Biochemist: This site on a cytotoxin from Chloroflexota mixes charged side chains, small hydrophobic patches and exposed strand backbone. How does a nanobody compete with water for such a surface?

The target sequence is: MRVARTARFKKAWKHLNEEEKAIARKAIKNLAMDIRYPALRTKKVKGTEYIWEARVSHSLRMTFQIERDTILLRNIGRHDEALERP

The starting nanobody is: EVQLLESGGGEVQPGGSLRLSCAASGFTFSSYFMSWYRQAPGKQREWVSTIFQGGTTDYAESVKGRFTISRDNAKNTLYLQMSSLRAEDTAVYYCAKLKPTPFVNIDDEKDYDYWGQGTLVTVKP

Modelled complex:
């Protein structure tokens, strides 16, 4: 699937350190290959109909939605922060 | 061939409103992300807003709450409703089509393959 980064996702990305960025790049690659990739533990964000959460690391999450053939990346950050503004 | 034609620019007083249109042809309009960019005199072109295939929208912070992007896939037309216009909004406004590549940033002009010729918006002092 194609991946598009929102301006908000790109802004949140800048707050990650280089180790976190490296892990996040792997998670994005896996998500693009298979939304159901096991390590991502993809699930719907509570209280939404179309926003999904994927695990980047034990402490980092990213949120996304699907726009036809494209994964739209919405936010990335600490679990509570990413899900407060998914 | 792909064509993007902007219209609706003009002069307006501060606090006023304008609606820009972009007529698209030569591609399957509904299958692509579409964006507005703008370029003020002497400045680099800057991203304004994007509308995705399913209708989700995103905005630059400087226009959030004042501008509304929309699309009519039946008419192959992109719109920008601008409200509460300020002198800082004076620019040539461009319609742009995102590249069909695997990874794109919606706010990076390098990721767009076709551009309109622009329509001038002037907010009077």
């Amino acid at each position: 699937m194609r991946v598009a980064r929102t301006a908000r996702f790109k802004k949140a990305w800048k707050h990650l350190n280089e180790e976190e960025k490296a892990i996040a790049r792997k998670a994005i690659k896996n998500l693009a290959m298979d939304i159901r990739y096991p390590a991502l533990r993809t699930k719907k964000v509570k209280g939404t109909e179309y926003i999904w959460e994927a695990r980047v690391s034990h402490s980092l999450r990213m949120t996304f939605q699907i726009e036809r053939d494209t994964i739209l990346l919405r936010n990335i950050g600490r679990h509570d922060e990413a899900l407060e503004r998914p | 061939e792909v064509q993007l034609l902007e219209s609706g620019g003009g002069e307006v007083q501060p606090g006023g409103s304008l609606r820009l249109s972009c007529a698209a042809s030569g591609f399957t309009f509904s299958s692509y992300f579409m964006s507005w960019y703008r370029q003020a005199p002497g400045k680099q072109r800057e991203w304004v807003s994007t509308i995705f295939q399913g209708g989700t929208t995103d905005y630059a912070e400087s226009v959030k709450g004042r501008f509304t992007i929309s699309r009519d896939n039946a008419k192959n037309t992109l719109y920008l409703q601008m409200s509460s216009l300020r002198a800082e909004d004076t620019a040539v406004y461009y319609c742009a089509k995102l590249k069909p590549t695997p990874f794109v940033n919606i706010d990076d002009e390098k990721d767009y393959d076709y551009w309109g010729q622009g329509t001038l918006v002037t907010v009077k002092p």

Structural biologist: It has to replace the hydrogen bonds that water makes and cover the nonpolar surface. Every structure and effect here is computed, with no binding measurements behind it. Numbering is sequential along each chain.

Biochemist: What happens with Ile106 to Tyr, in CDR3? The isoleucine pairs its backbone with target Arg5 and rests against Thr6.

Structural biologist: That design is expected to be a much weaker binder than the start. No reliable pose emerges, perhaps because the ring is too bulky.

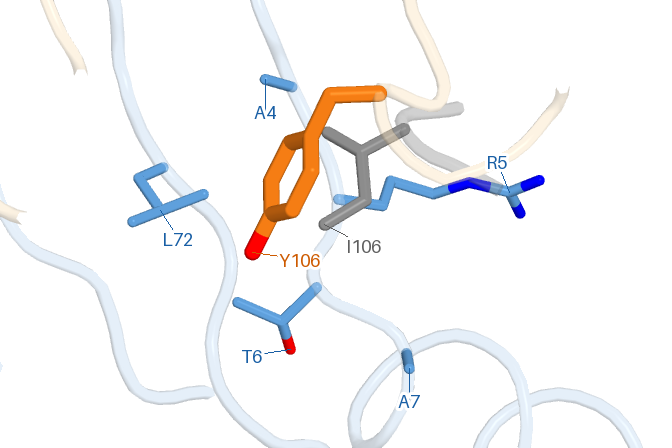
Ile106 to Tyr, with the old side chain gray, the new one orange, and target residues including Arg5 and Thr6 blue. In every panel, a dashed line is a polar contact in that particular model; the description keeps to bonds found in a majority of the models.

Biochemist: And Asn105 to Asp? This CDR3 asparagine only grazes target Arg5 and Lys10.

Structural biologist: A stronger binder is expected, and it becomes the running best. Aspartate lies against both residues and forms salt bridges with them. The added charge probably outweighs the loss of CDR3's backbone hydrogen bonds to target Arg2.

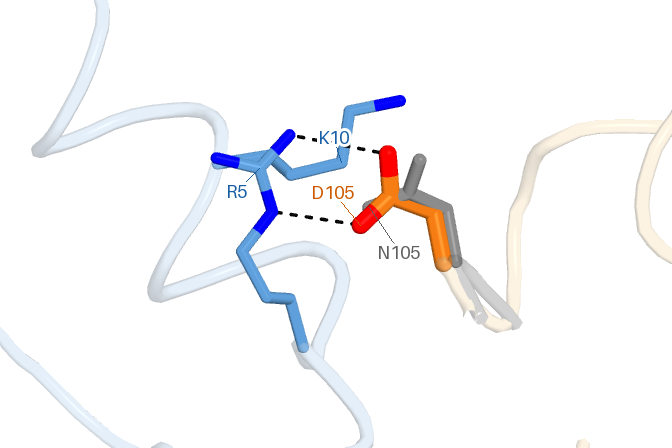
Asn105 to Asp, beside target Arg5 and Lys10.

Biochemist: What about Gln53 to Asn with Ile106 to Gln? In CDR2, Gln53 touches target Arg68 and hydrogen-bonds to Asp69, while the isoleucine meets target Arg5 and Thr6.

Structural biologist: The pair is expected to give a much weaker binder. Asn53 keeps its contacts, but Gln106 loses the packing on target Thr6, though it hydrogen-bonds to Arg5's backbone. That points toward position 106 without isolating it.

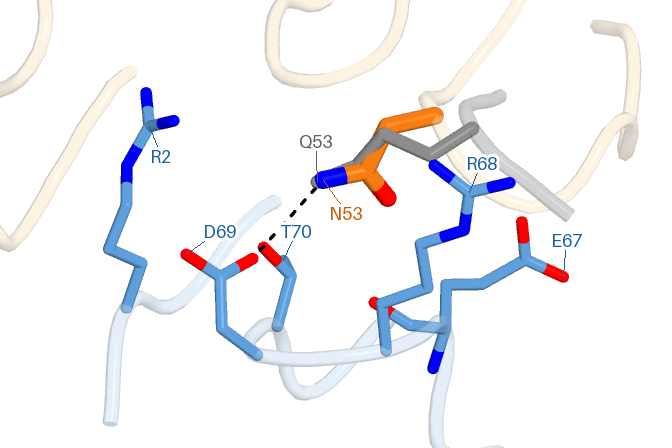
Gln53 to Asn, near target Arg68 and Asp69.

Biochemist: And Gln53 to Leu alone, at that same contact?

Structural biologist: This is expected to be a stronger binder, and it carries forward. Leucine gives up the bond to target Asp69, but lies against Glu67 and Arg68 and bonds to Glu67 through its backbone. It plausibly suits the nonpolar stems of those charged side chains.

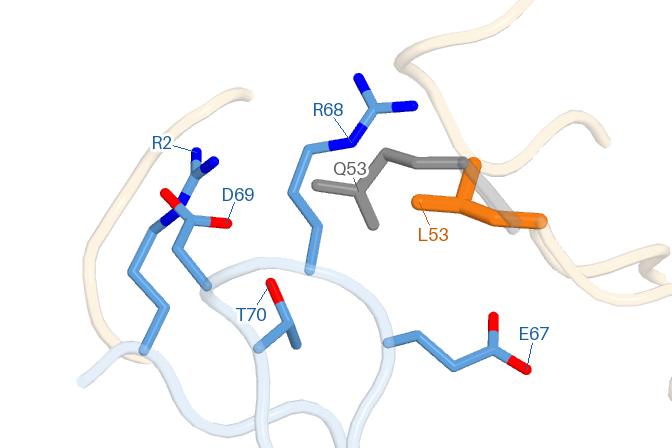
Gln53 to Leu, near target Glu67, Arg68 and Asp69.

Biochemist: How about Asp105 to Thr, where aspartate bridges target Arg5 and Lys10?

Structural biologist: Expect a weaker binder. Threonine touches and hydrogen-bonds to target Arg5, but both salt bridges go, suggesting that charge matters here.

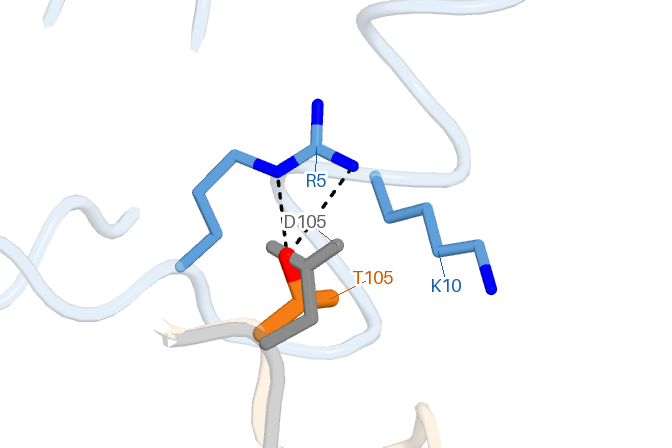
Asp105 to Thr, with target Arg5 and Lys10.

Biochemist: Suppose Thr56 to Ala accompanies Asp105 to Glu. The CDR2 threonine touches and hydrogen-bonds to target Gln65, and the aspartate has those salt bridges.

Structural biologist: That is expected to be a much weaker binder. Alanine loses the hydrogen bond, and glutamate keeps a salt bridge to target Arg5 but not Lys10. Either substitution could be responsible.

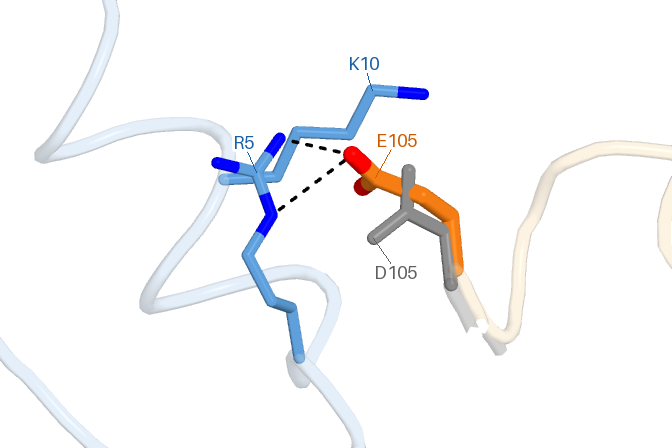
Asp105 to Glu, with target Arg5 and Lys10.

Biochemist: What does Asp107 to Ile do? This CDR3 aspartate contacts Ala7 and Lys10 on a target helix, pairing with the lysine's charge.

Structural biologist: The expectation is a weaker binder. Isoleucine still touches both, so the missing salt bridge is the likely cost.

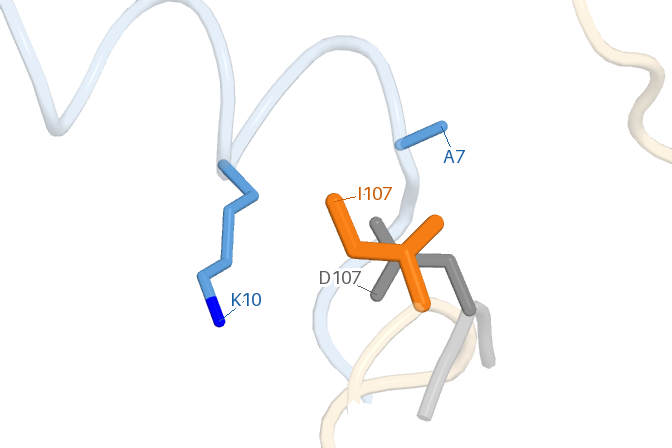
Asp107 to Ile, beside target Ala7 and Lys10.

Biochemist: And Ser31 to Asp with Thr101 to Ala? The CDR1 serine hydrogen-bonds to target Arg68, and the CDR3 threonine just brushes target Arg2.

Structural biologist: Together they are expected to make a stronger binder, and both join the running best. Asp31 forms a salt bridge with target Arg68, while Ala101 stays peripheral. The charge pair is a plausible cause, though neither substitution appears alone.

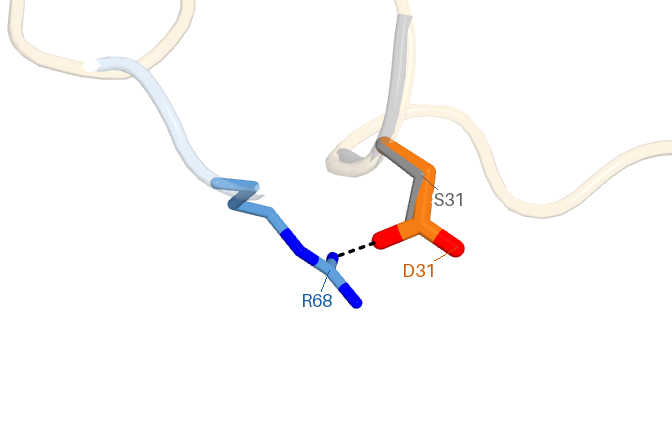
Ser31 to Asp, beside target Arg68.

Biochemist: What of Phe52 to His, in CDR2? The phenyl ring sits against target Thr6 and Leu72.

Structural biologist: It is expected to be a stronger binder, so histidine stays. Its ring contacts target Leu72 and Glu67, and a smaller, polar ring may suit that partly charged patch. Elsewhere, binder Asp58 loses its hydrogen bonds to the target backbone.

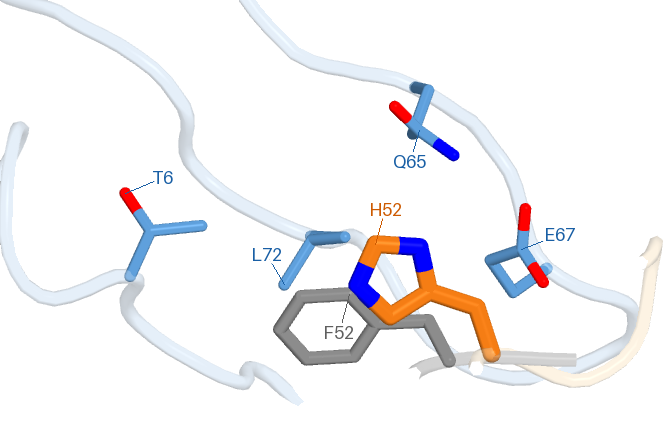
Phe52 to His, among target Thr6, Gln65, Glu67 and Leu72.

Biochemist: How does Asp107 to Phe fare, at the salt bridge to target Lys10?

Structural biologist: A much weaker binder is expected, with no dependable placement. Losing the charge while adding a large ring may be too disruptive.

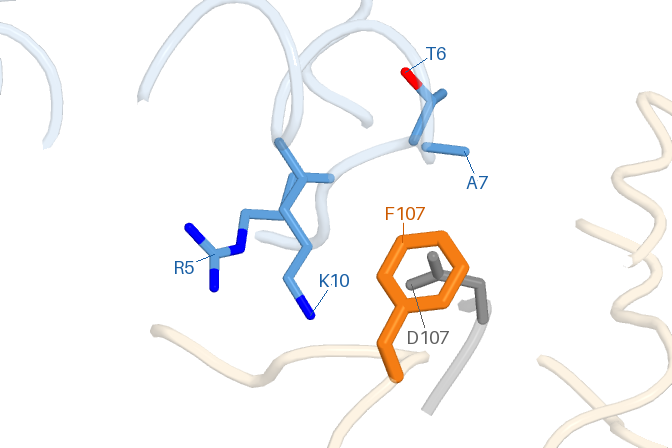
Asp107 to Phe, near target Ala7 and Lys10.

Biochemist: And Pro100 to Leu? This CDR3 proline hardly reaches target Arg2.

Structural biologist: Predicted binding is about the same, so proline stays. Leucine makes equally little contact, which probably explains the tolerance.

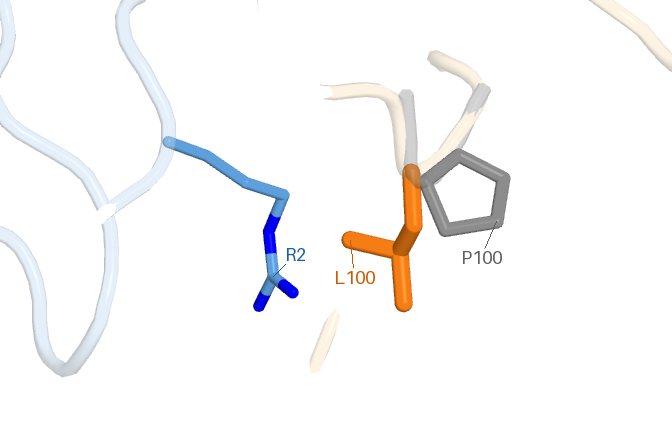
Pro100 to Leu, near target Arg2.

Biochemist: What about Leu53 to His, where leucine covers target Glu67 and Arg68?

Structural biologist: That is expected to be a much weaker binder. Histidine touches both and hydrogen-bonds to target Arg68 and Thr70, but binder positions 53 and 54 lose their backbone bonds to Glu67. The loop may sit less well despite its new bonds.

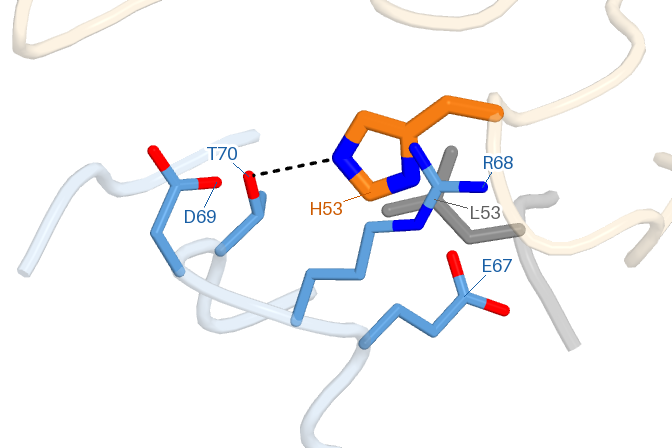
Leu53 to His, with target Glu67, Arg68 and Thr70.

Biochemist: And Asp107 to Pro, where the aspartate meets target Ala7 and Lys10?

Structural biologist: Expect a much weaker binder. The pose is uncertain, but proline removes the charge and may distort the neighboring backbone pairing.

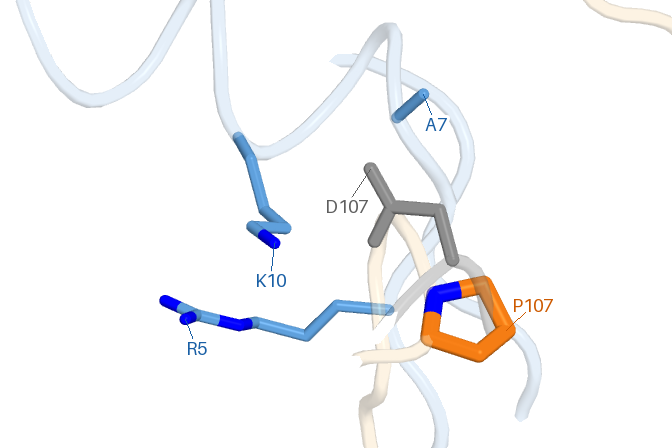
Asp107 to Pro, laid onto the earlier design's pose beside target Arg5, Ala7 and Lys10.

Biochemist: What about Phe33 to Leu with Pro102 to Ile? The CDR1 ring rests on target Glu67 and Leu72, and the CDR3 proline pairs its backbone with target Val3.

Structural biologist: This design is expected to be a much weaker binder, and it has no trustworthy pose. Lost aromatic packing or a looser CDR3 could contribute, but they cannot be separated.

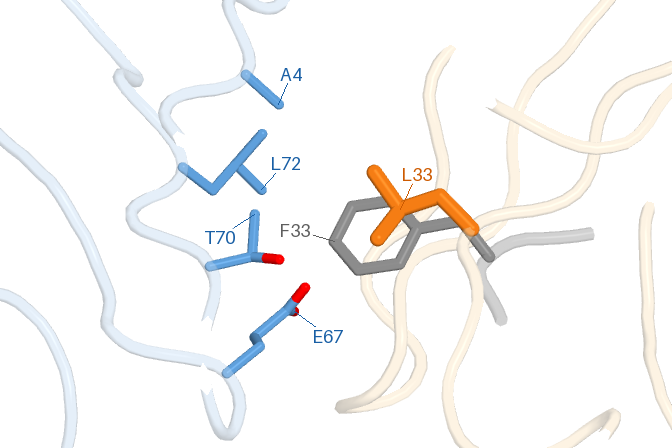
Phe33 to Leu, among target Ala4, Glu67, Thr70 and Leu72.

Biochemist: And Ala101 to Leu with Asp107 to Glu? The alanine skims target Arg2, and the aspartate pairs with target Lys10.

Structural biologist: A much weaker binder is expected, without a convincing complex. The charge is preserved, so added size at either position may be the trouble.

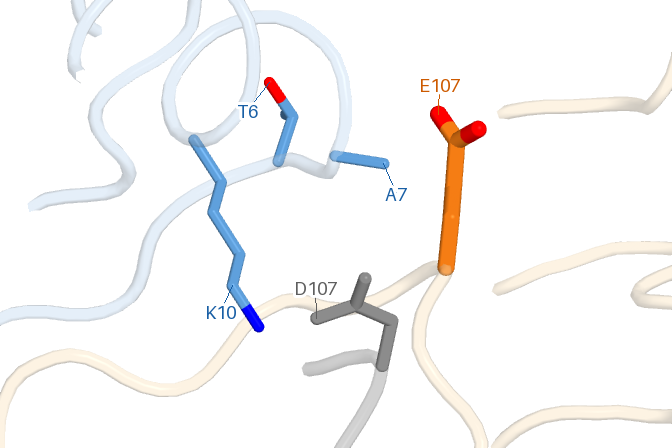
Asp107 to Glu, near target Thr6, Ala7 and Lys10.

Biochemist: What does Gly54 to Asn do? This CDR2 glycine's backbone hydrogen-bonds to target Glu67.

Structural biologist: It is expected to be a comparable binder, so glycine stays. Asparagine keeps that bond and adds packing and hydrogen bonding to target Glu67, but binder His52 loses its contact there, perhaps cancelling the gain.

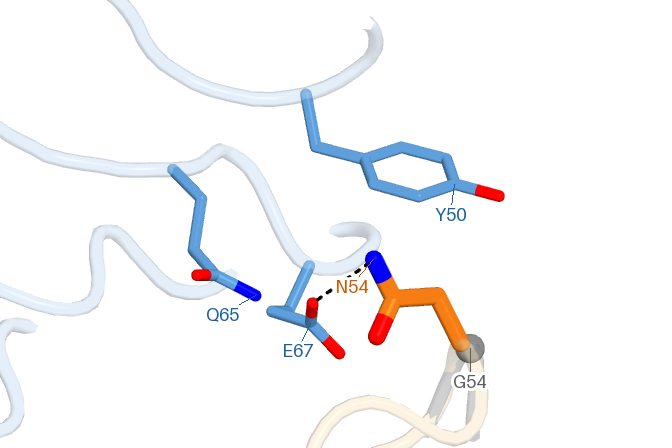
Gly54 to Asn, with target Tyr50, Gln65 and Glu67.

Biochemist: And Leu53 to Asn, at leucine's contact with target Glu67 and Arg68?

Structural biologist: The expectation is a much weaker binder. Asparagine still touches target Arg68 but loses both the packing and the backbone bond to Glu67. It seems too polar to take leucine's place.

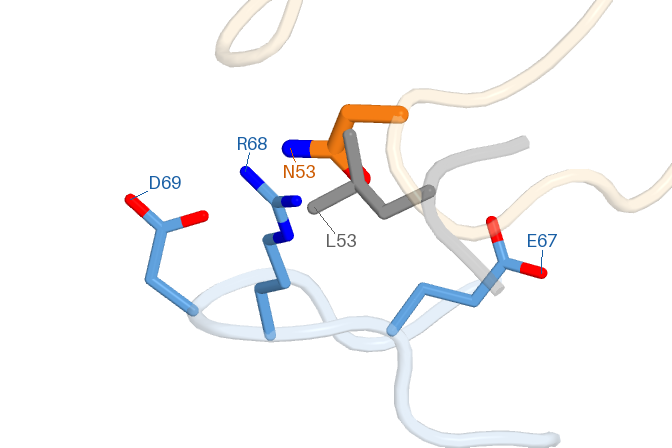
Leu53 to Asn, beside target Glu67, Arg68 and Asp69.

Biochemist: How about Ala101 to Val, where alanine scarcely meets target Arg2?

Structural biologist: That is expected to be a much weaker binder, with no reliable pose. The contacts don't explain it, especially since the similarly sized threonine fits in earlier designs.

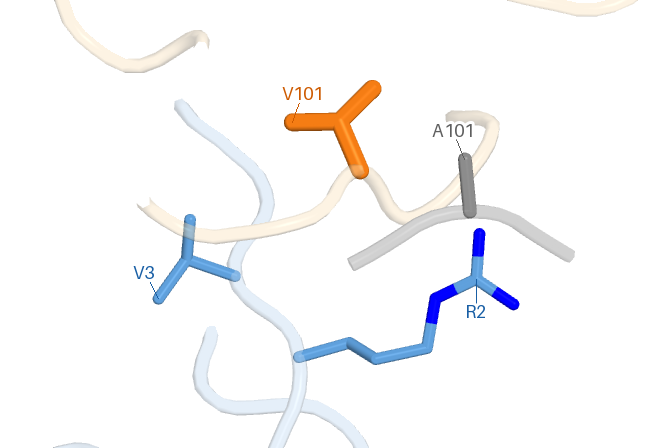
Ala101 to Val, near target Arg2 and Val3.

Biochemist: And Thr56 to Ser, at the hydrogen bond to target Gln65?

Structural biologist: Expected binding is essentially unchanged, and threonine stays. Serine keeps the bond, suggesting that the methyl group matters little.

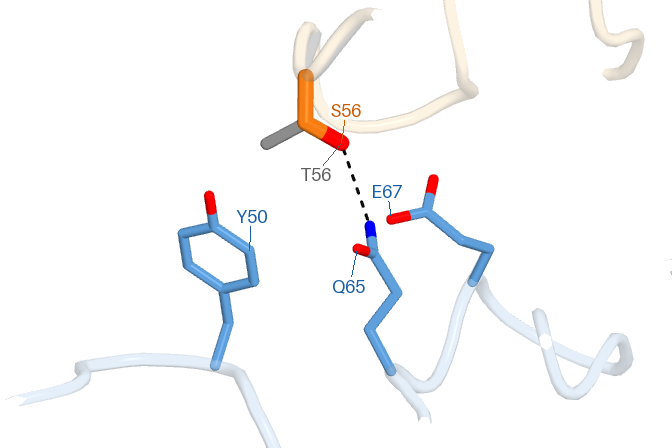
Thr56 to Ser, with target Tyr50, Gln65 and Glu67.

Biochemist: Which design is best overall?

Structural biologist: The one combining Ser31 to Asp, Phe52 to His, Gln53 to Leu, Thr101 to Ala and Asn105 to Asp. It is expected to be a much stronger binder than the start, with a confidently predicted interface.

Its sequence is: EVQLLESGGGEVQPGGSLRLSCAASGFTFSDYFMSWYRQAPGKQREWVSTIHLGGTTDYAESVKGRFTISRDNAKNTLYLQMSSLRAEDTAVYYCAKLKPAPFVDIDDEKDYDYWGQGTLVTVKP

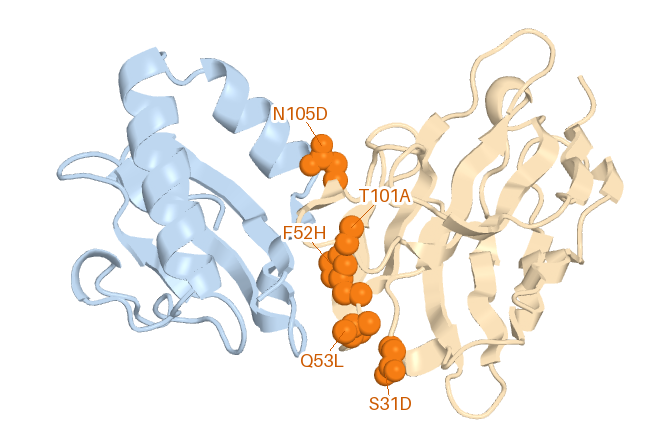
The final complex, with the target pale blue, the binder pale orange and side chains that differ from the start as orange spheres.

Biochemist: So what does this target want from a binder?

Structural biologist: The predictions favor a CDR3 whose Pro102, Val104 and Ile106 pair with the target backbone at Val3 and Arg5. They also favor short acidic side chains facing the target's positive charges: Asp105 for target Arg5 and Lys10, Asp107 for target Lys10, and probably Asp31 for target Arg68.

Around target Glu67 and Leu72, the preferred binder keeps Phe33 and uses the polar ring of His52 and the aliphatic Leu53, with a hydroxyl at position 56 for target Gln65. Binder positions 54 and 100 show some tolerance. The predictions argue against removing the charge at 105 or 107, and against histidine or asparagine at 53, tyrosine at 106 and valine at 101.